The target was a thioesterase domain-containing protein from Novosphingobium, or possibly one domain of it. Its binding site consisted of a β-strand open to backbone pairing, flanked by helices and loops.

Target sequence: MANLELHLPTYAQTIGIGIDRWETGSPVLGIDYKPEICGNPGMLHGGAVSTLLEVTAIASLDAELRSEHGPVSLTPLNSTIQFLRAAGEGRTFASATVVKAGRRLANVAATVWQDTPDKPVATAVVNVALAPRTAE

Starting minibinder, 83 residues: DDDDEEFLQITLSYDPEDKSYTVSVTHNGEEKFSFTIPEDNVYEFEEEIVDKFEDNDDDEDDKKIKAQVIEAFKGFIFLVEHF

Here is the predicted structure of the unmutated complex.
């Protein structure tokens, strides 16, 4: 496991999303629940389960692609989210699996949970366009 | 809530050629709405979503769905803008 530095977008850090742990080279992200006390003003209101899903999908893809070579530009193309259970108080976790990464497109499946990933709060499938980063 | 109060699916997409966003919302297997909005107008998205729900009368499901779609779209817009 070489480099585990993961570059989360600033807005994810602002709302409190961080790396909870690493499992098999893949990050598990987490966020503490903040009751309606306003979270992180100026970015996203209310710890959006969808934000956690999407950031986790991109972060997991980015981590996997860095271990394989070459900087790659990632453009989210679509996200299909299923909301399954309400999120209660307590810490919320997310992880993702890169289902397939081709030359120009990747498919990533993400899950958000509080107790176990077998009982998700929500799931998403995110398709991401891949392009080589051109040096300019 | 309870067991299954619903299967809510929100699909969000960004077309980098057209520079536009599309949202499609399906509830319990049936499409509630979809629309496309250009990137230059994307911050009108809340108004577009609100317009897709009649007023109302208040279907509690519709209030929850509206809020969830607005939050999901905000997150997706920030994801596209910051990656």
């Amino acid at each position: 496991m070489a480099n585990l530095e993961l570059h989360l977008p600033t807005y994810a850090q602002t709302i409190g999303i961080g790396i909870d742990r690493w499992e098999t080279g893949s990050p598990v992200l987490g966020i503490d629940y903040k009751p309606e006390i306003c979270g992180n003003p100026g970015m996203l209101h209310g710890g959006a389960v969808s934000t956690l899903l999407e950031v986790t999908a991109i972060a997991s893809l980015d981590a996997e692609l860095r271990s394989e070579h070459g900087p790659v530009s990632l453009t989210p193309l679509n996200s299909t989210i299923q909301f399954l259970r309400a999120a209660g108080e307590g810490r919320t976790f997310a992880s993702a699996t890169v289902v397939k990464a081709g030359r120009r497109l990747a498919n990533v499946a993400a899950t958000v949970w509080q107790d176990t990933p077998d009982k998700p709060v929500a799931t998403a499938v995110v398709n991401v366009a891949l392009a080589p980063r051109t040096a300019e | 809530d309870d067991d299954d109060e619903e299967f809510l699916q929100i699909t969000l997409s960004y077309d980098p050629e057209d520079k536009s966003y599309t949202v499609s919302v399906t509830h319990n297997g049936e499409e509630k709405f979809s629309f496309t909005i250009p990137e230059d107008n994307v911050y009108e998205f809340e108004e577009e979503i609100v317009d897709k729900f009649e007023d109302n009368d208040d279907d509690e499901d519709d209030k929850k769905i509206k809020a969830q779609v607005i939050e999901a779209f905000k997150g997706f817009i920030f994801l596209v803008e910051h990656f």

The binder's first strand lay along the target strand, with Leu8, Ile10, Leu12 and Tyr14 making backbone hydrogen bonds to target Phe83, Ile81, Ser79 and Leu77, respectively. Its second helix rested Phe76, Phe78 and Leu79 against the neighboring surface.

Each variant was compared with the template, meaning the best design so far. All structures and effects came from computational predictions of the complex, and none was measured.

## Variant 1: E71Y and F76V

Together, E71Y and F76V were disfavored by the calculation. In the binder's second helix, Glu71 had grazed target His45, Gly46 and Ser50, while Phe76 had packed against target Glu54, Asn78 and Ser79. The variant could not be placed reliably on the target, leaving each mutation's role unclear.

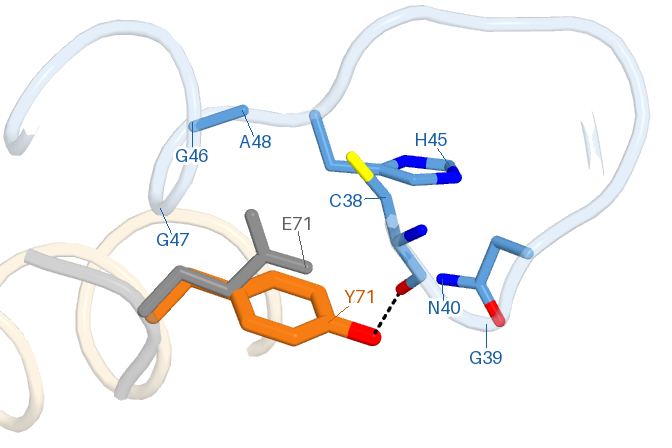
E71Y, with the old side chain in gray, the new one in orange and target residues, including His45, Gly46 and Gly47, in blue. Only one of the repeated predictions is pictured each time, with dashes for its possible hydrogen bonds; the text follows the consensus of the predictions, so the two can differ.

## Variant 2: F76V

With F76V alone, predicted affinity decreased. Valine only brushed target Glu54 and Ser79 and no longer reached Asn78. Both side chains are hydrophobic, but the short, branched valine probably could not cover the surface that the aromatic ring had.

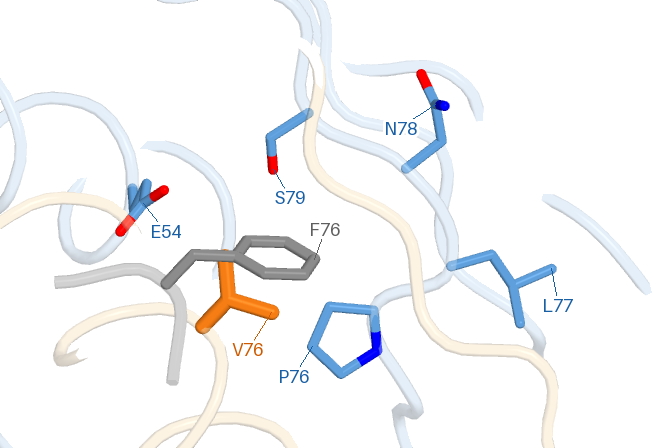
F76V beside target Glu54, Asn78 and Ser79.

## Variant 3: L12W

L12W, in the pairing strand, left predicted binding about the same. Tryptophan kept the backbone bond to target Ser79, packed against Ser79 and Glu54, and hydrogen-bonded to Glu54. Elsewhere, binder Pro16 lost its packing with target Leu77, as did binder Phe76 with target Ser79. The gains and losses may have canceled, and Leu12 stayed.

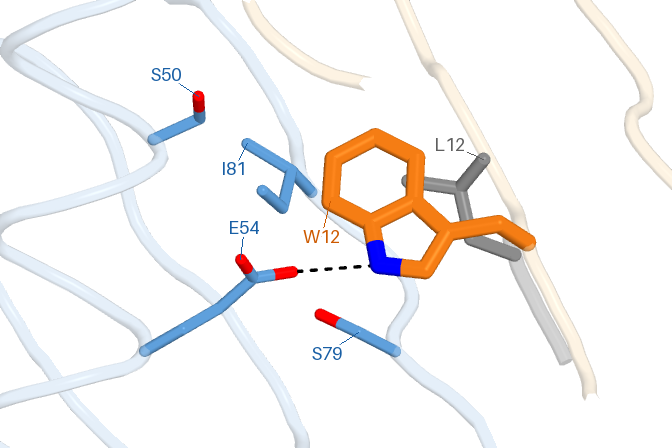
L12W among target Ser50, Glu54, Ser79 and Ile81.

## Variant 4: L12Y and G75R

The variant carrying L12Y and G75R was predicted to bind more weakly. Binder Leu12 had paired with target Ser79, and Gly75, in the second helix, had lightly touched target Tyr11, Thr51 and Glu54. No dependable arrangement emerged for the new complex. Arginine may have needed more room than glycine left, but neither mutation was tested alone.

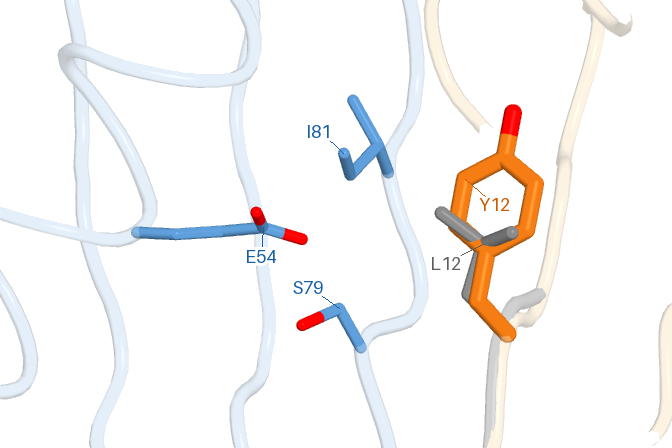
L12Y near target Glu54, Ser79 and Ile81.

## Variant 5: I10L

I10L was predicted to boost binding and entered the template. Like isoleucine, leucine at this strand position made a backbone bond to target Ile81 and packed against target Phe83. Moving the side-chain branch one carbon outward may have improved the fit against the ring, although the unchanged contacts did not explain the gain.

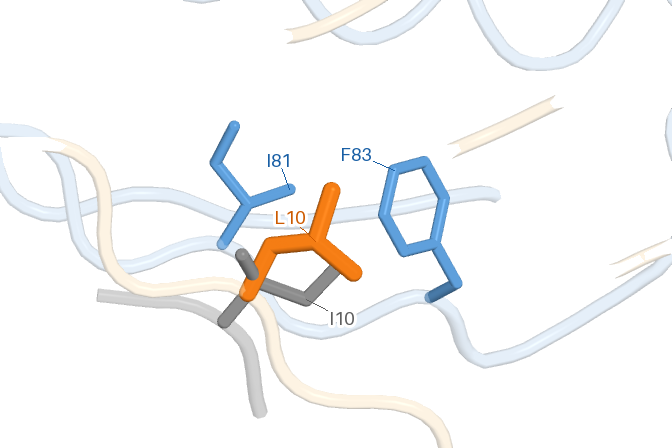
I10L beside target Ile81 and Phe83.

## Variant 6: D3S

The calculation was indifferent to D3S, which was not kept. Neither aspartate nor serine in this N-terminal loop of the binder made lasting contact with the target, so removing the charge probably left the interface undisturbed.

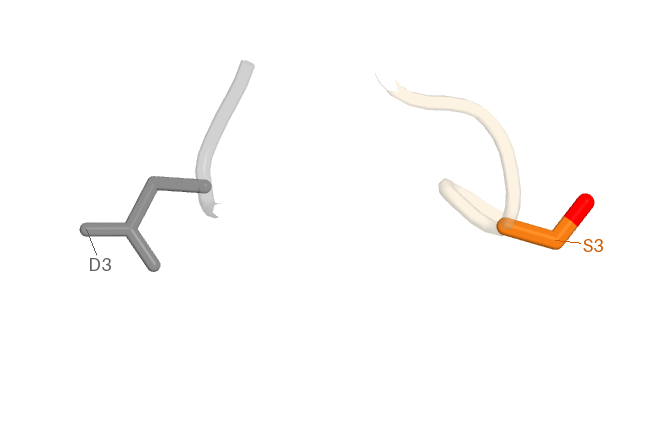
D3S, with the old binder laid onto the new pose and no target residue close enough to draw.

## Variant 7: A72Q

Predicted affinity decreased sharply with A72Q. Ala72, in the binder's second helix, had sat just within reach of target Gly47 and Ser50, and with glutamine the binder had no trustworthy placement. A lightly touching alanine need not have space around it, and the longer side chain may have crowded the target helix.

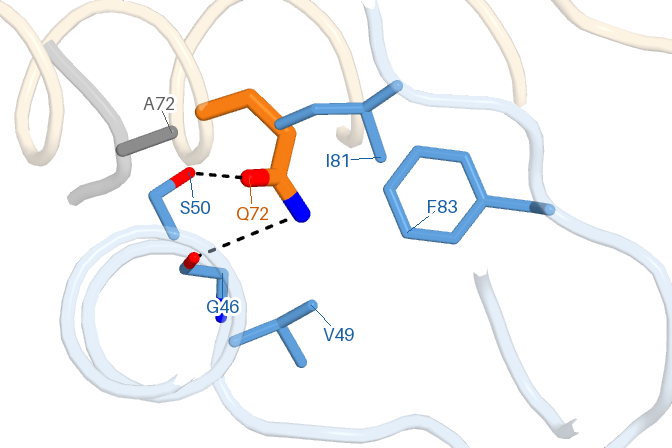
A72Q near target Gly46, Val49, Ser50 and Phe83.

## Variant 8: H27W and A67K

Combining H27W with A67K made no appreciable difference to predicted binding, and neither was retained. Position 27, on the binder's second strand, had no stable target contact with either residue. In the second helix, Ala67 had packed against target Met43, whereas lysine found no consistent partner, suggesting that this contact was dispensable.

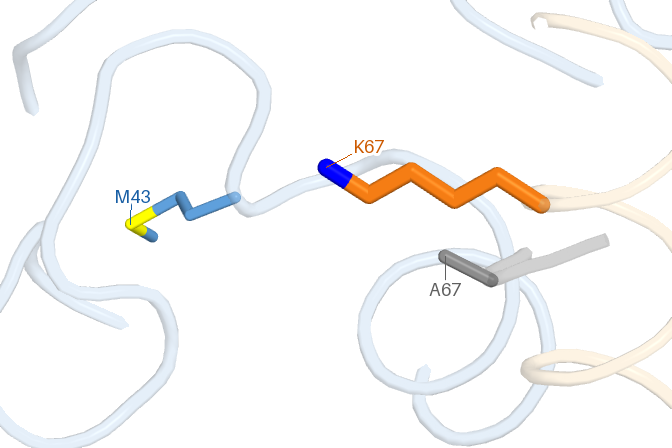
A67K beside target Met43.

## Variant 9: L12M and Q68N

L12M with Q68N was favored by the calculation, and both were carried forward. Met12 preserved the backbone bond to target Ser79. In the binder's second helix, Asn68 packed against target Gly46 as glutamine had, and added a hydrogen bond to its backbone. Glycine leaves its backbone accessible, and the shorter amide may have met it at a better distance, but the gain could not be assigned to either mutation.

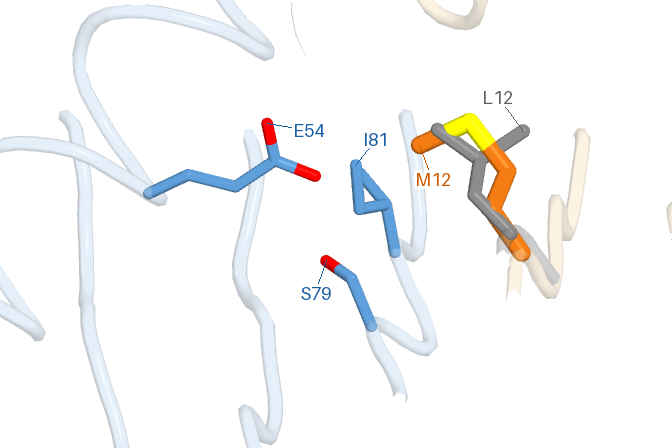
L12M near target Glu54, Ser79 and Ile81.

## Variant 10: S13T

Predicted affinity held steady with S13T, so the template kept serine. This strand residue had packed against target Asn78, and threonine formed a hydrogen bond with it instead. Polar groups give up bonds to water when they pair, which may explain the lack of benefit.

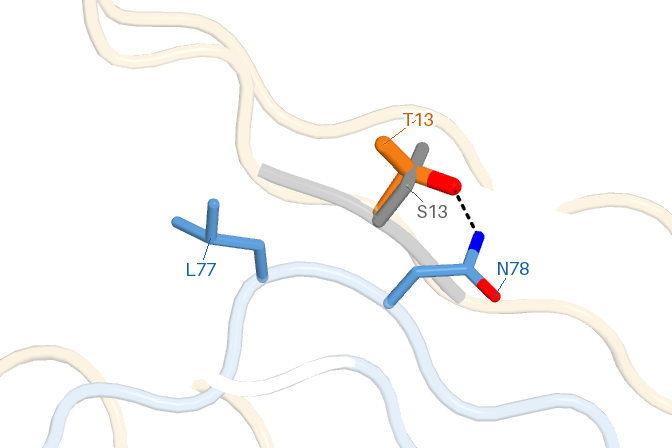
S13T beside target Leu77 and Asn78.

## Variant 11: A72Q

On the updated template, A72Q was again predicted to diminish binding greatly. Where alanine had skimmed target Gly47 and Ser50, glutamine hydrogen-bonded to the backbones of target Gly46 and Ser50 and to the Ser50 side chain, and packed against target Ser50 and Phe83. The binder's own Phe83 gained contact with target Pro76, but its Asn68 lost the bond to target Gly46. Fitting glutamine in may have strained the interface, showing that added contacts can accompany a poorer prediction.

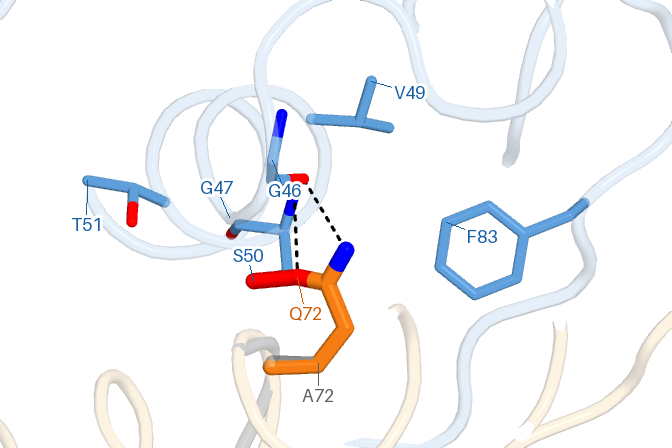
A72Q among target Gly46, Gly47, Ser50 and Phe83.

## Variant 12: F7L

F7L was neutral in the calculation and was left behind. Phe7, in the loop before the binder's first strand, had rested on target Leu84, while leucine made only glancing contact with target Gln82, Phe83 and Leu84. The aromatic ring appeared unnecessary at this edge of the site.

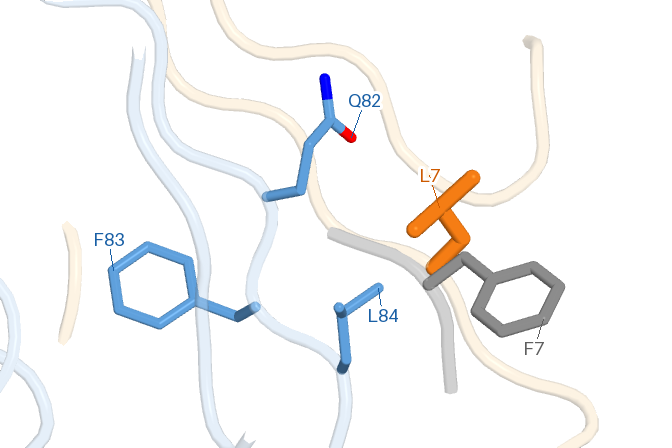
F7L near target Gln82, Phe83 and Leu84.

## Variant 13: L8I

The L8I variant was predicted to bind about as tightly as the template, which kept Leu8. Both residues made the backbone bond to target Phe83 and packed against it. Unlike position 10, this strand position showed no preference between the two isomers.

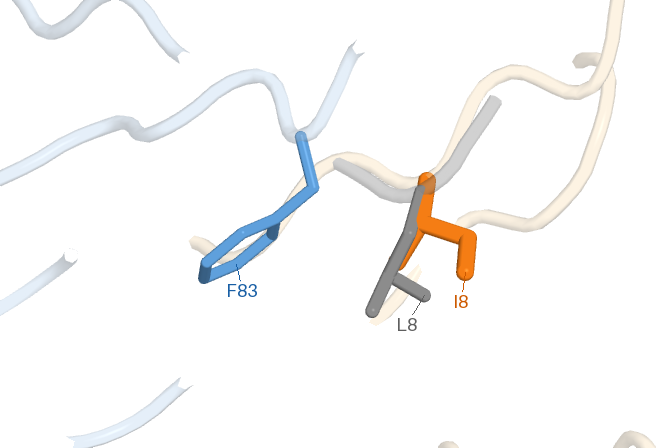
L8I beside target Phe83.

## Variant 14: A72S

Predicted affinity increased with A72S, which joined the template. Serine replaced alanine's faint contacts with a hydrogen bond to target Ser50. Binder Asn68 gained packing against target Phe83 and lost its bond to the target Gly46 backbone.

Glutamine at position 72 had also bonded to Ser50 and cost that same Asn68 bond, so neither change alone accounted for the opposite outcomes. Size was the likelier explanation, since serine supplied a polar group while adding very little bulk.

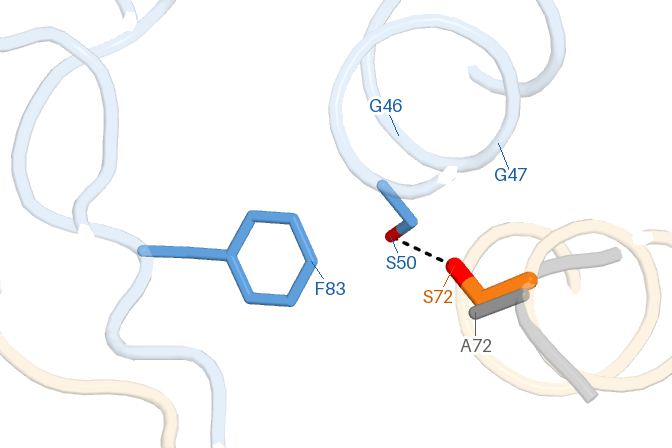
A72S among target Gly46, Gly47, Ser50 and Phe83.

## Variant 15: H82N

H82N had little effect on predicted affinity and was not adopted. At the end of the binder's second helix, neither histidine nor asparagine engaged the target persistently, so there was probably little to gain or lose.

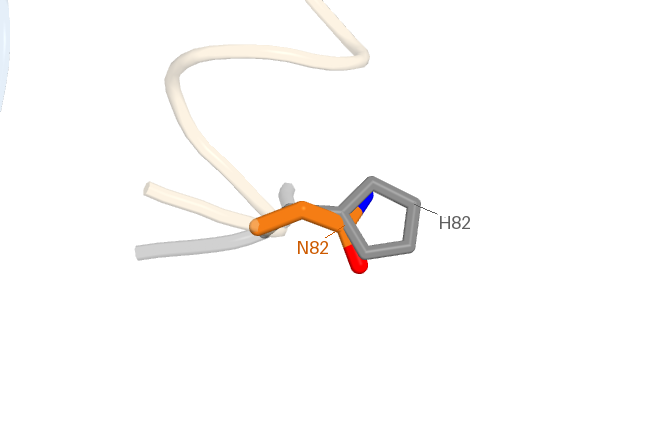
H82N, with no target residue near enough to be shown.

## Variant 16: S13T

Repeated on the template containing Ser72, S13T again left predicted binding essentially unchanged. Threonine once more exchanged serine's packing against target Asn78 for a hydrogen bond, suggesting that either small hydroxyl side chain suited the position. Ser13 remained.

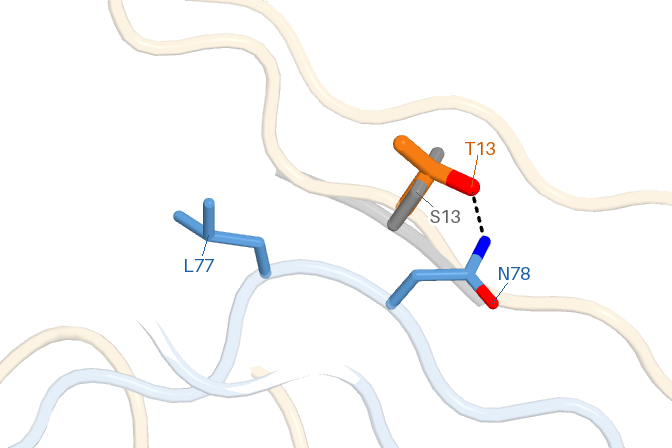
S13T next to target Leu77 and Asn78.

## The final design

The best design was variant 14, carrying I10L, L12M, Q68N and A72S. It was predicted to bind far more tightly than the starting design, and its interface was modelled with confidence.

Final sequence: DDDDEEFLQLTMSYDPEDKSYTVSVTHNGEEKFSFTIPEDNVYEFEEEIVDKFEDNDDDEDDKKIKANVIESFKGFIFLVEHF

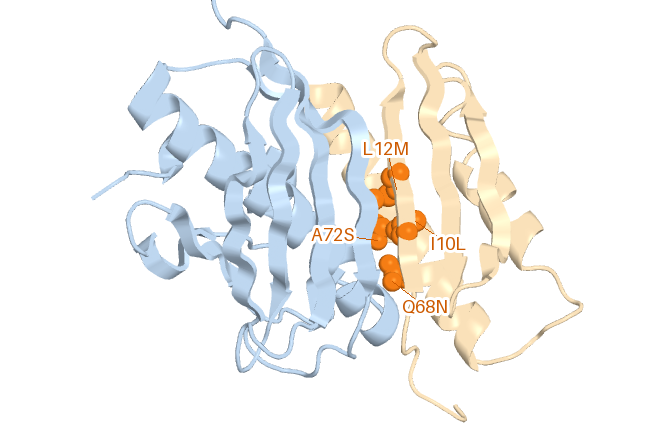
The whole final complex, with the target in pale blue, the binder in pale orange and side chains that differ from the start as orange spheres.

## What the predictions favored

The predictions favored a binder strand paired through positions 8, 10, 12 and 14 with target Phe83, Ile81, Ser79 and Leu77. Aliphatic side chains suited the target's Phe83, with leucine or isoleucine at position 8 and leucine preferred at 10. Between the pairing residues, polar Gln9, Thr11 and Ser13 met target Gln82, Thr80 and Asn78, though only position 13 was varied. Position 12 accepted leucine or tryptophan, and methionine there was favored jointly with Asn68, which lay against target Gly46 and Phe83.

On the binder's second helix, the calculation preferred a small hydrogen-bonding serine at 72, facing target Ser50, and phenylalanine over valine at 76, against the target strand. Binder Phe78 covered target Tyr11, and Leu79 met target Pro9, Glu54 and Val55, but neither was tested.

The changes to avoid were bulky glutamine at 72 above all, valine at 76, and the L12Y and G75R pair. Mutations away from the interface brought no predicted benefit, and a new hydrogen bond was no guarantee of one.